# Fitting a helical minibinder to a rice germin-like protein

How can a bundle of helices grip a β-sheet? This site, on the cupin type-1 domain of germin-like protein 9-3 from Oryza sativa subsp. japonica, mixes greasy side chains with polar groups. A binder must cover the former without stripping water from the latter and leaving them unpartnered.

Target sequence: MNMSMPMPNANFTVTKATMAEFPALNGQSVSYAVLMYPPATLNPPHTHPRSAELLLLVDGALSVGFVDTTNKLYTQDLAAGDMFVFPKGMVHFQFNSGNQPAMALSAFGSAAAGLVSVPVTVFGTNIDDAVLAKSFKTDVPTIQ

Starting binder, 63 residues in length: MSKEEYLEEGFERIDEFAREEGVSPELTKLYMAFVVGLYDLGLISPNNPEAFERFLEQLRRLR

All structures and outcomes here are model predictions, untested by experiment. Each design makes one or more swaps in the incumbent, the best binder so far, and those swaps carry forward only if the design displaces it.

## Design 1: L41Q

Is the L41Q variant likely to gain or lose affinity for the target?

It is predicted to lose a great deal. Binder Leu41, on the second helix, rests against target Val34 and Leu105, whereas the variant has no reliable placement. Glutamine probably suffers because these hydrocarbon side chains offer its amide no hydrogen bonds.

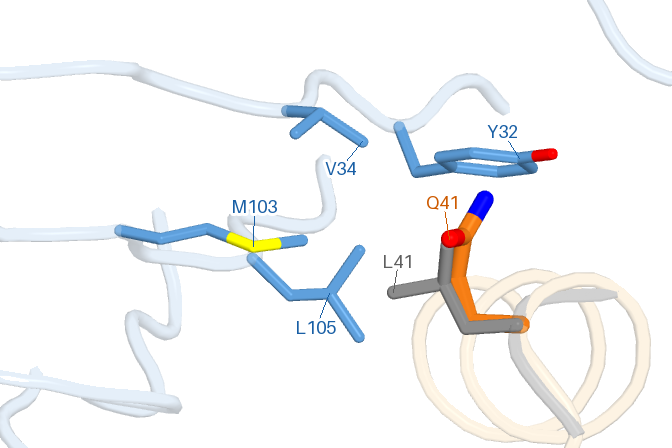
L41Q is overlaid on the earlier pose near target Val34 and Leu105, with the old side chain gray, the new one orange and target residues blue. Throughout, dashed lines are the polar contacts of just the one model drawn; a bond that most other predictions lack is treated as absent in the text.

## Design 2: F34L and Q58N

Can I order F34L with Q58N without worrying about losing binding?

No, predicted binding drops sharply. Binder Phe34 spreads across target Leu54 to Leu56 and Leu105 to Ala107, while binder Gln58 hydrogen-bonds to the backbone of target Gly81 and leans on target Met83. The variant's position is uncertain. Both swaps shorten the side chain's reach, and either could be responsible.

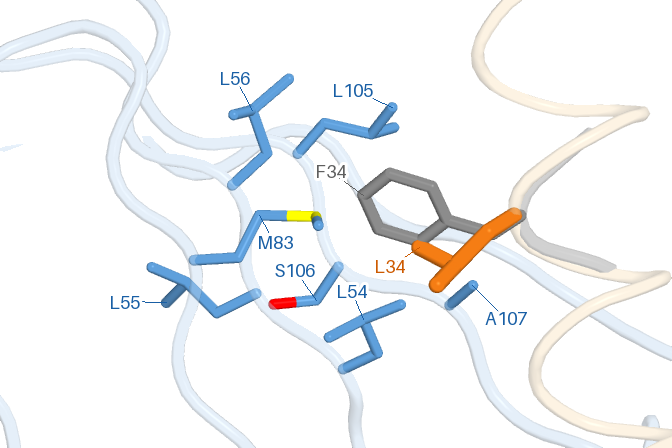
F34L is overlaid on the earlier pose among target Leu54, Leu56, Leu105 and Ala107.

## Design 3: L41V

Should the L41V variant bind worse than the incumbent?

Yes, it is predicted to bind worse. Valine keeps binder position 41 hydrophobic, yet no dependable binding mode emerges. Being shorter, it may struggle to reach target Val34 and Leu105 as leucine does, and its β-branching is less suited to a helix.

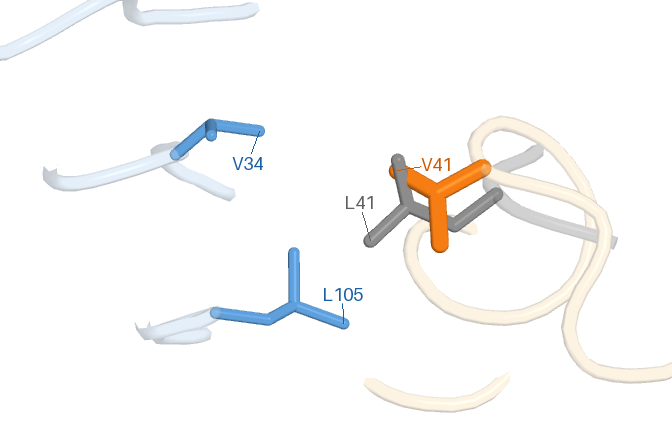
L41V is shown beside target Val34 and Leu105.

## Design 4: F34I

Does the F34I variant bind better or worse than the incumbent?

Much worse, by prediction. The ring of binder Phe34 bridges the target strands bearing Leu54 and Leu105, and with isoleucine the binder cannot be placed with confidence. Greasiness alone seems insufficient: this surface probably suits a broad, flat side chain.

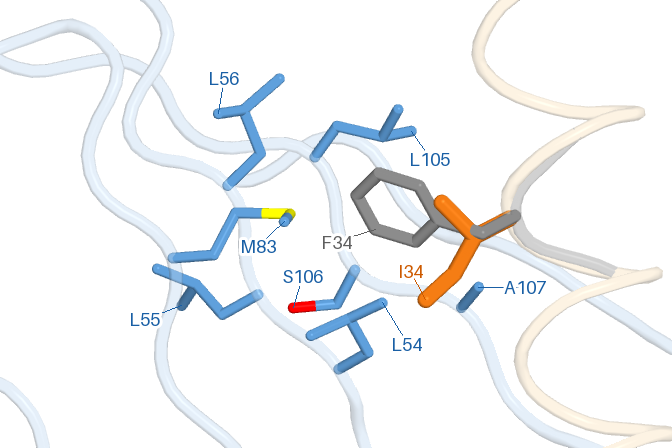
F34I is overlaid on the earlier pose near target Leu54, Leu56, Met83 and Leu105.

## Design 5: E4R and L41G

If we introduce E4R and L41G, should we expect improvement?

No, expect a steep decline. Binder Glu4 only grazes target Phe22, while binder Leu41 sits against target Val34 and Leu105. The variant's pose is unresolved. Glycine removes that leucine side chain and tends to loosen helices, making it the likelier cause, though the swaps are not separated.

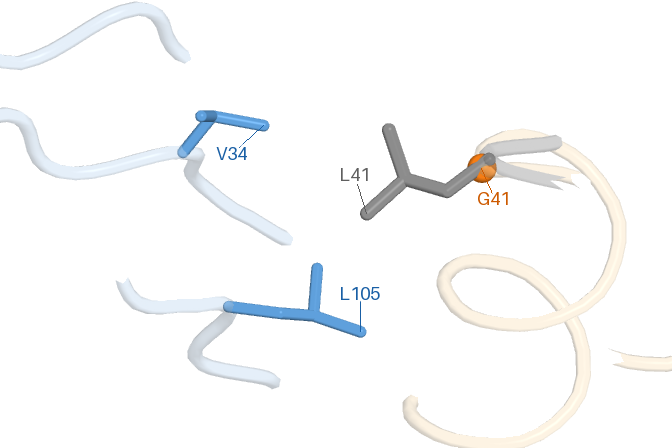
L41G is overlaid on the earlier pose beside target Val34 and Leu105.

## Design 6: L30Q and F34L

Is affinity likely to rise or fall with L30Q and F34L?

It is predicted to fall a long way. Binder Leu30 lies against target Ala52, Glu53, Leu54, Ala107 and Phe108, overlapping the patch under binder Phe34. Changing both leaves no trustworthy pose. F34L again removes the broad ring, but this pair cannot reveal what either swap does alone.

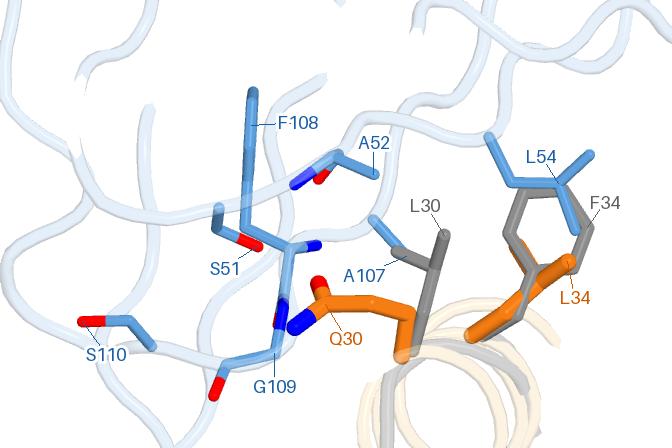
F34L and L30Q are overlaid on the earlier pose near target Ala52, Leu54, Ala107 and Phe108.

## Design 7: L30F and F55W

Can I order L30F with F55W and count on keeping binding?

No, a large loss is predicted. Binder Leu30 nestles by target Ala52 and Ala107, and binder Phe55 meets target Met83. Both swaps add bulk at existing contacts, so crowding is plausible, but the variant's placement is too uncertain to locate any clash.

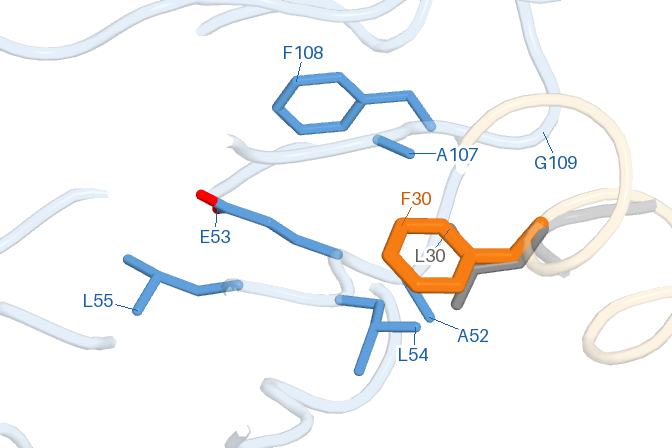
L30F is overlaid on the earlier pose near target Ala52, Glu53, Leu54 and Ala107.

## Design 8: E8Y and F55H

Does a binder carrying E8Y and F55H do better or worse than the incumbent?

Better: predicted binding improves, and this becomes the incumbent. Binder Glu8 rests on target Pro23, whereas its tyrosine replacement just brushes target Ala24. Binder His55 lightly touches target Leu56 and Met83, replacing phenylalanine's firmer contact with that methionine. Binder Phe34 also loses touch with target Leu55 and Ser106. These contacts do not explain the gain, and neither swap can take sole credit.

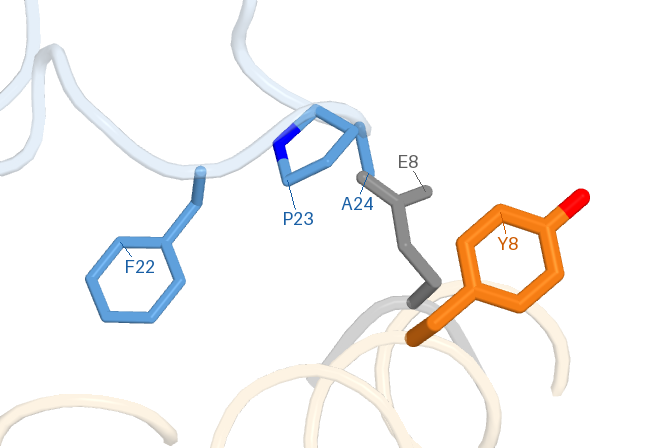
E8Y is shown with target Phe22, Pro23 and Ala24.

## Design 9: E4L

Should we expect E4L to improve the binder?

No, expect a decline. Binder Glu4 has no lasting contact in the incumbent. Leucine there reaches target Phe22, but binder Phe11 loses contact with target Ala24. The new contact may come at the price of seating the first helix less well.

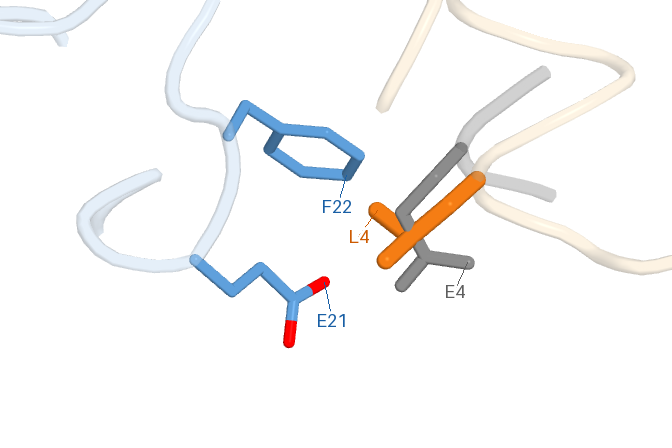
E4L is shown beside target Glu21 and Phe22.

## Design 10: D40R

Is the D40R variant likely to gain or lose affinity?

It is predicted to lose heavily. Binder Asp40 lies against target Tyr32 and hydrogen-bonds to it; with arginine, no convincing pose is found. A short carboxylate can accept a bond from the tyrosine hydroxyl, an arrangement that a long, positively charged donor probably cannot reproduce.

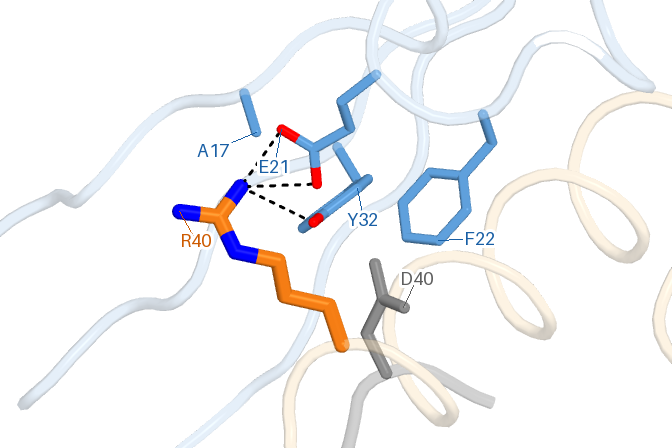
D40R is shown with target Ala17, Glu21, Phe22 and Tyr32.

## Design 11: L30Q

Can I order L30Q without worrying about losing binding?

Yes, predicted binding improves greatly, and L30Q joins E8Y and F55H in the incumbent. Binder Gln30 keeps leucine's contacts with target Leu54, Ala107 and Phe108, gives up target Glu53, and hydrogen-bonds to the backbone of target Ala52 and Ala107. A salt bridge also appears between binder Glu26 and target Lys88.

Glutamine probably suits this spot because its carbon stem packs while its amide satisfies backbone groups that leucine merely covers. That points toward F34L as the problem in design 6, although the backgrounds differ.

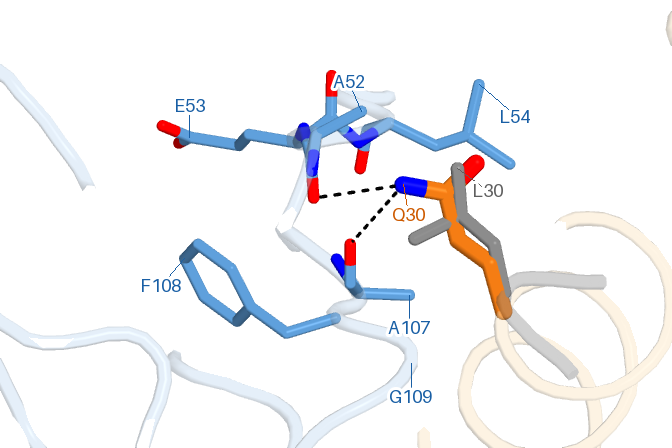
L30Q is shown among target Ala52, Leu54, Ala107 and Phe108.

## Design 12: A33P

Should the A33P variant bind worse than the incumbent?

Yes, the prediction is far worse. Binder Ala33 sits against target Val30 from within the second helix, and the variant has no credible docking position. Proline lacks the backbone hydrogen that a helix needs, so it probably distorts the segment carrying much of the interface.

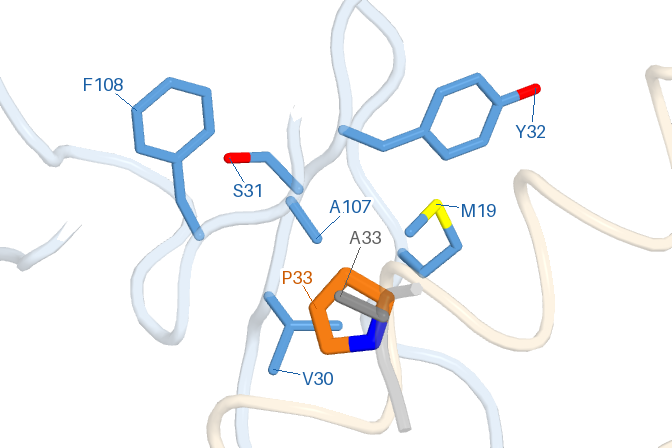
A33P is overlaid on the earlier pose near target Val30, Ser31 and Tyr32.

## Design 13: K3Y and L59A

Does the variant with K3Y and L59A bind better or worse than the incumbent?

Worse, with a large computed drop. Binder Lys3 makes no consistent contact, while binder Leu59 touches target Leu54 and Met83. The variant cannot be positioned reliably. Trimming leucine to alanine may leave a hydrophobic gap, but K3Y could contribute too.

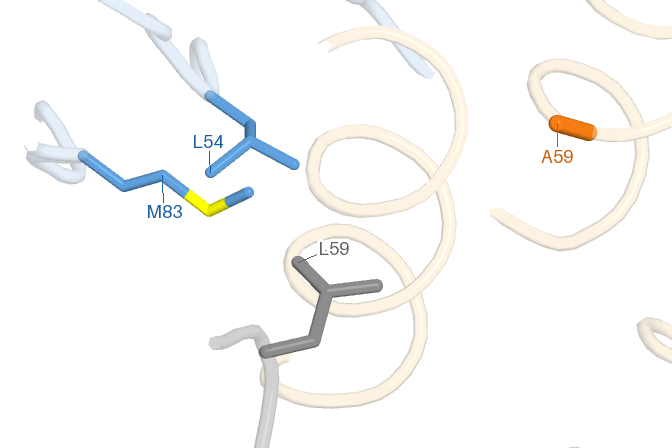
L59A is overlaid on the earlier pose beside target Leu54 and Met83.

## Design 14: F34L

If we introduce F34L alone, should we expect improvement?

No, expect weaker binding. Binder Leu34 retains the ring's contacts with target Leu54, Leu56, Leu105 and Ala107 but misses Met83. Binder Leu27 and Tyr31 pick up target Leu54 and Met83, respectively. However, the salt bridge to target Lys88 disappears, as do binder Gln30's packing against target Ala107 and binder Gln58's hydrogen bond to target Gly81. The smaller side chain seems to shift how the whole binder sits.

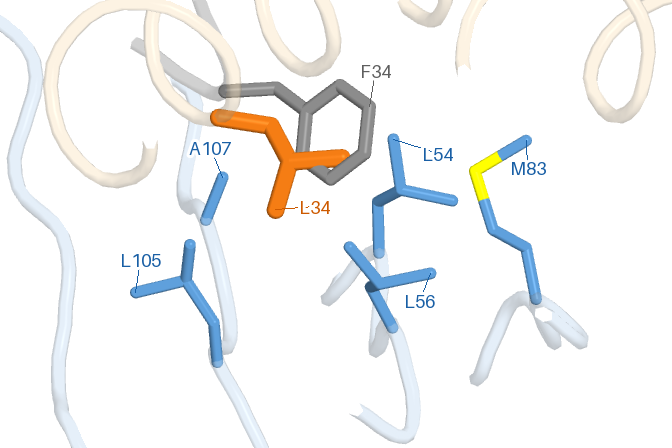
F34L is shown with target Leu54, Leu56, Met83, Leu105 and Ala107.

## Design 15: F11Y and Q30F

Are F11Y and Q30F together likely to raise or lower affinity?

They are predicted to lower it greatly. Binder Phe11, which meets target Phe22, acquires a hydroxyl, and binder position 30 loses the amide that bonds to the target backbone. No clear pose results. Losing those bonds is a plausible cause, though Q30F is not isolated.

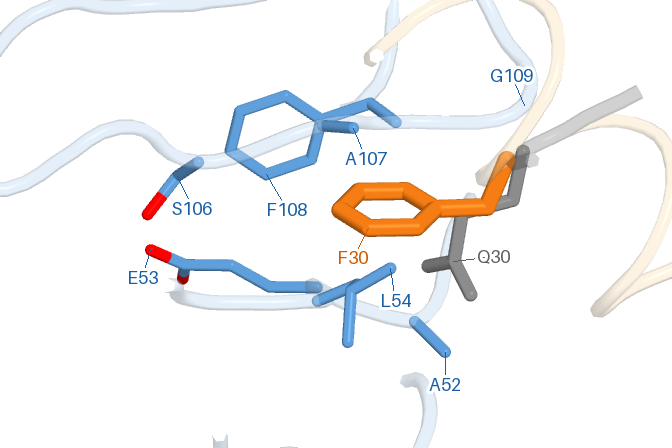
Q30F is overlaid on the earlier pose near target Ala52, Leu54, Ala107 and Phe108.

## Design 16: F11R and L59F

Can I order F11R with L59F without putting binding at risk?

No, modelled binding falls steeply. Binder Phe11's aromatic contact with target Phe22 must now accommodate a charge, and binder Leu59's place against target Leu54 and Met83 must hold a larger ring. Either could disrupt the fit, and the variant's pose is too doubtful to tell.

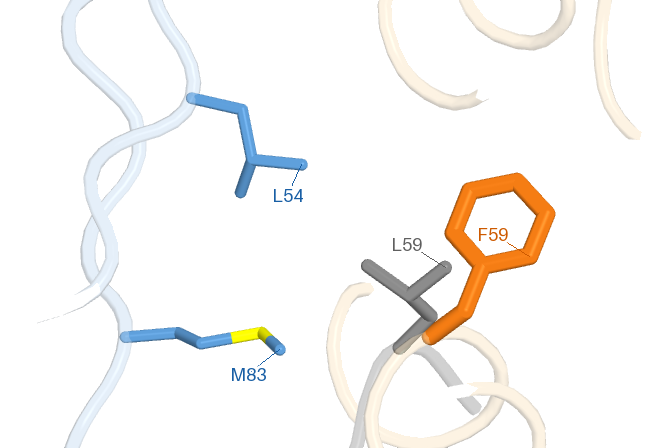
L59F is overlaid on the earlier pose beside target Leu54 and Met83.

## Design 17: H55F and Q58N

Should the variant with H55F and Q58N bind worse than the incumbent?

Yes, it is expected to bind much worse. Binder Asn58 preserves glutamine's contacts with target Gly81 and Met83, while binder Phe55 only skims the methionine that histidine rests against. Farther away, binder Phe34 gains target Ser106, but the salt bridge to target Lys88 is lost, along with binder Lys29's hydrogen bond to target Gly109 and binder Gln30's contact with target Leu54. Together, these third-helix swaps appear to unsettle the second helix.

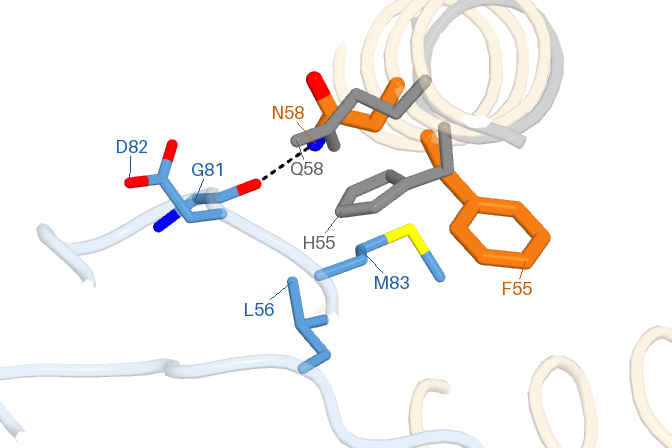
Q58N and H55F are shown with target Leu56, Gly81, Asp82 and Met83.

## Design 18: K3Y and F34L

Does the variant carrying K3Y and F34L bind the target better or worse than the incumbent?

Far worse, according to the prediction. Binder Tyr3 grazes target Phe22, where lysine has no stable contact, and binder Leu34 again misses target Met83. The salt bridge to target Lys88 goes, binder Lys29 slips off target Gln28, and binder Leu59 leaves target Leu54. Since F34L alone is predicted to cost less, K3Y probably adds a penalty, though its own contact does not explain why.

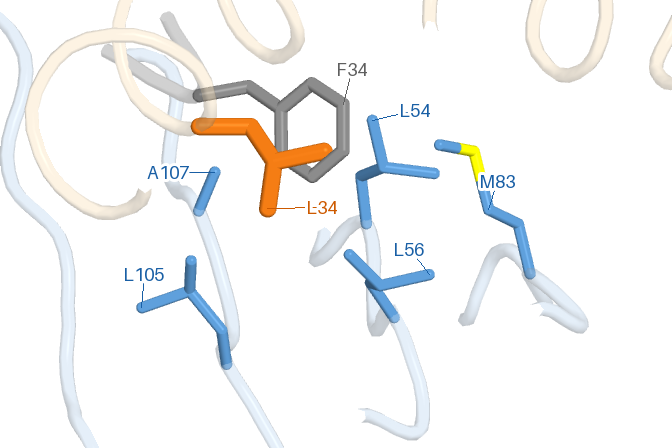
F34L is shown among target Leu54, Leu56, Met83, Leu105 and Ala107.

## What this target wants from a binder

The overall best is design 11, carrying E8Y, L30Q and F55H. Its interface is modelled with confidence, and it is predicted to bind far better than the start.

Final sequence: MSKEEYLYEGFERIDEFAREEGVSPELTKQYMAFVVGLYDLGLISPNNPEAFERHLEQLRRLR

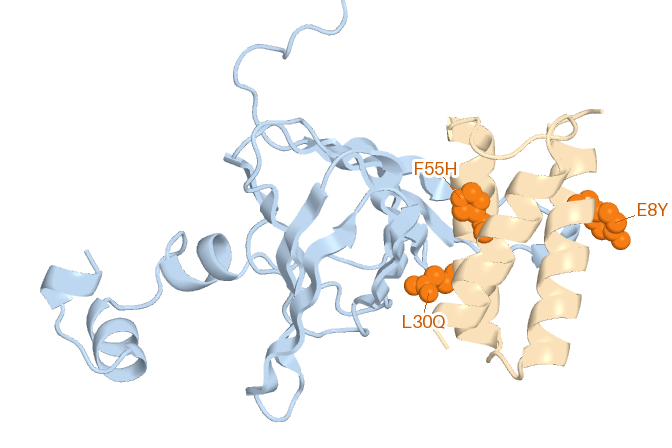
The final complex shows the target in pale blue and the binder in pale orange, with side chains that differ from the start as orange spheres.

The predictions favor a second helix that combines close hydrophobic fit with well-placed polar groups. On the binder, that means phenylalanine at 34 to span the sheet, leucine at 41 against target Val34 and Leu105, and aspartate at 40 to partner target Tyr32. Glutamine at binder position 30, bonding to the backbone of target Ala52 and Ala107, gives the clearest single gain, accompanied by binder Glu26's salt bridge to target Lys88.

Alongside, binder Phe11 meets target Phe22, and binder His55, Gln58, Leu59 and Leu62 gather around target Met83. The predictions support keeping these and binder Tyr8, though the evidence comes only from paired swaps or, for Leu62, from contact alone.

They disfavor smaller aliphatic residues at binder position 34, shorter or polar ones at 41, arginine at 40, proline at 33 and leucine at 4. The favored binder puts hydrophobic side chains where their shapes fit and polar ones where the target offers a partner.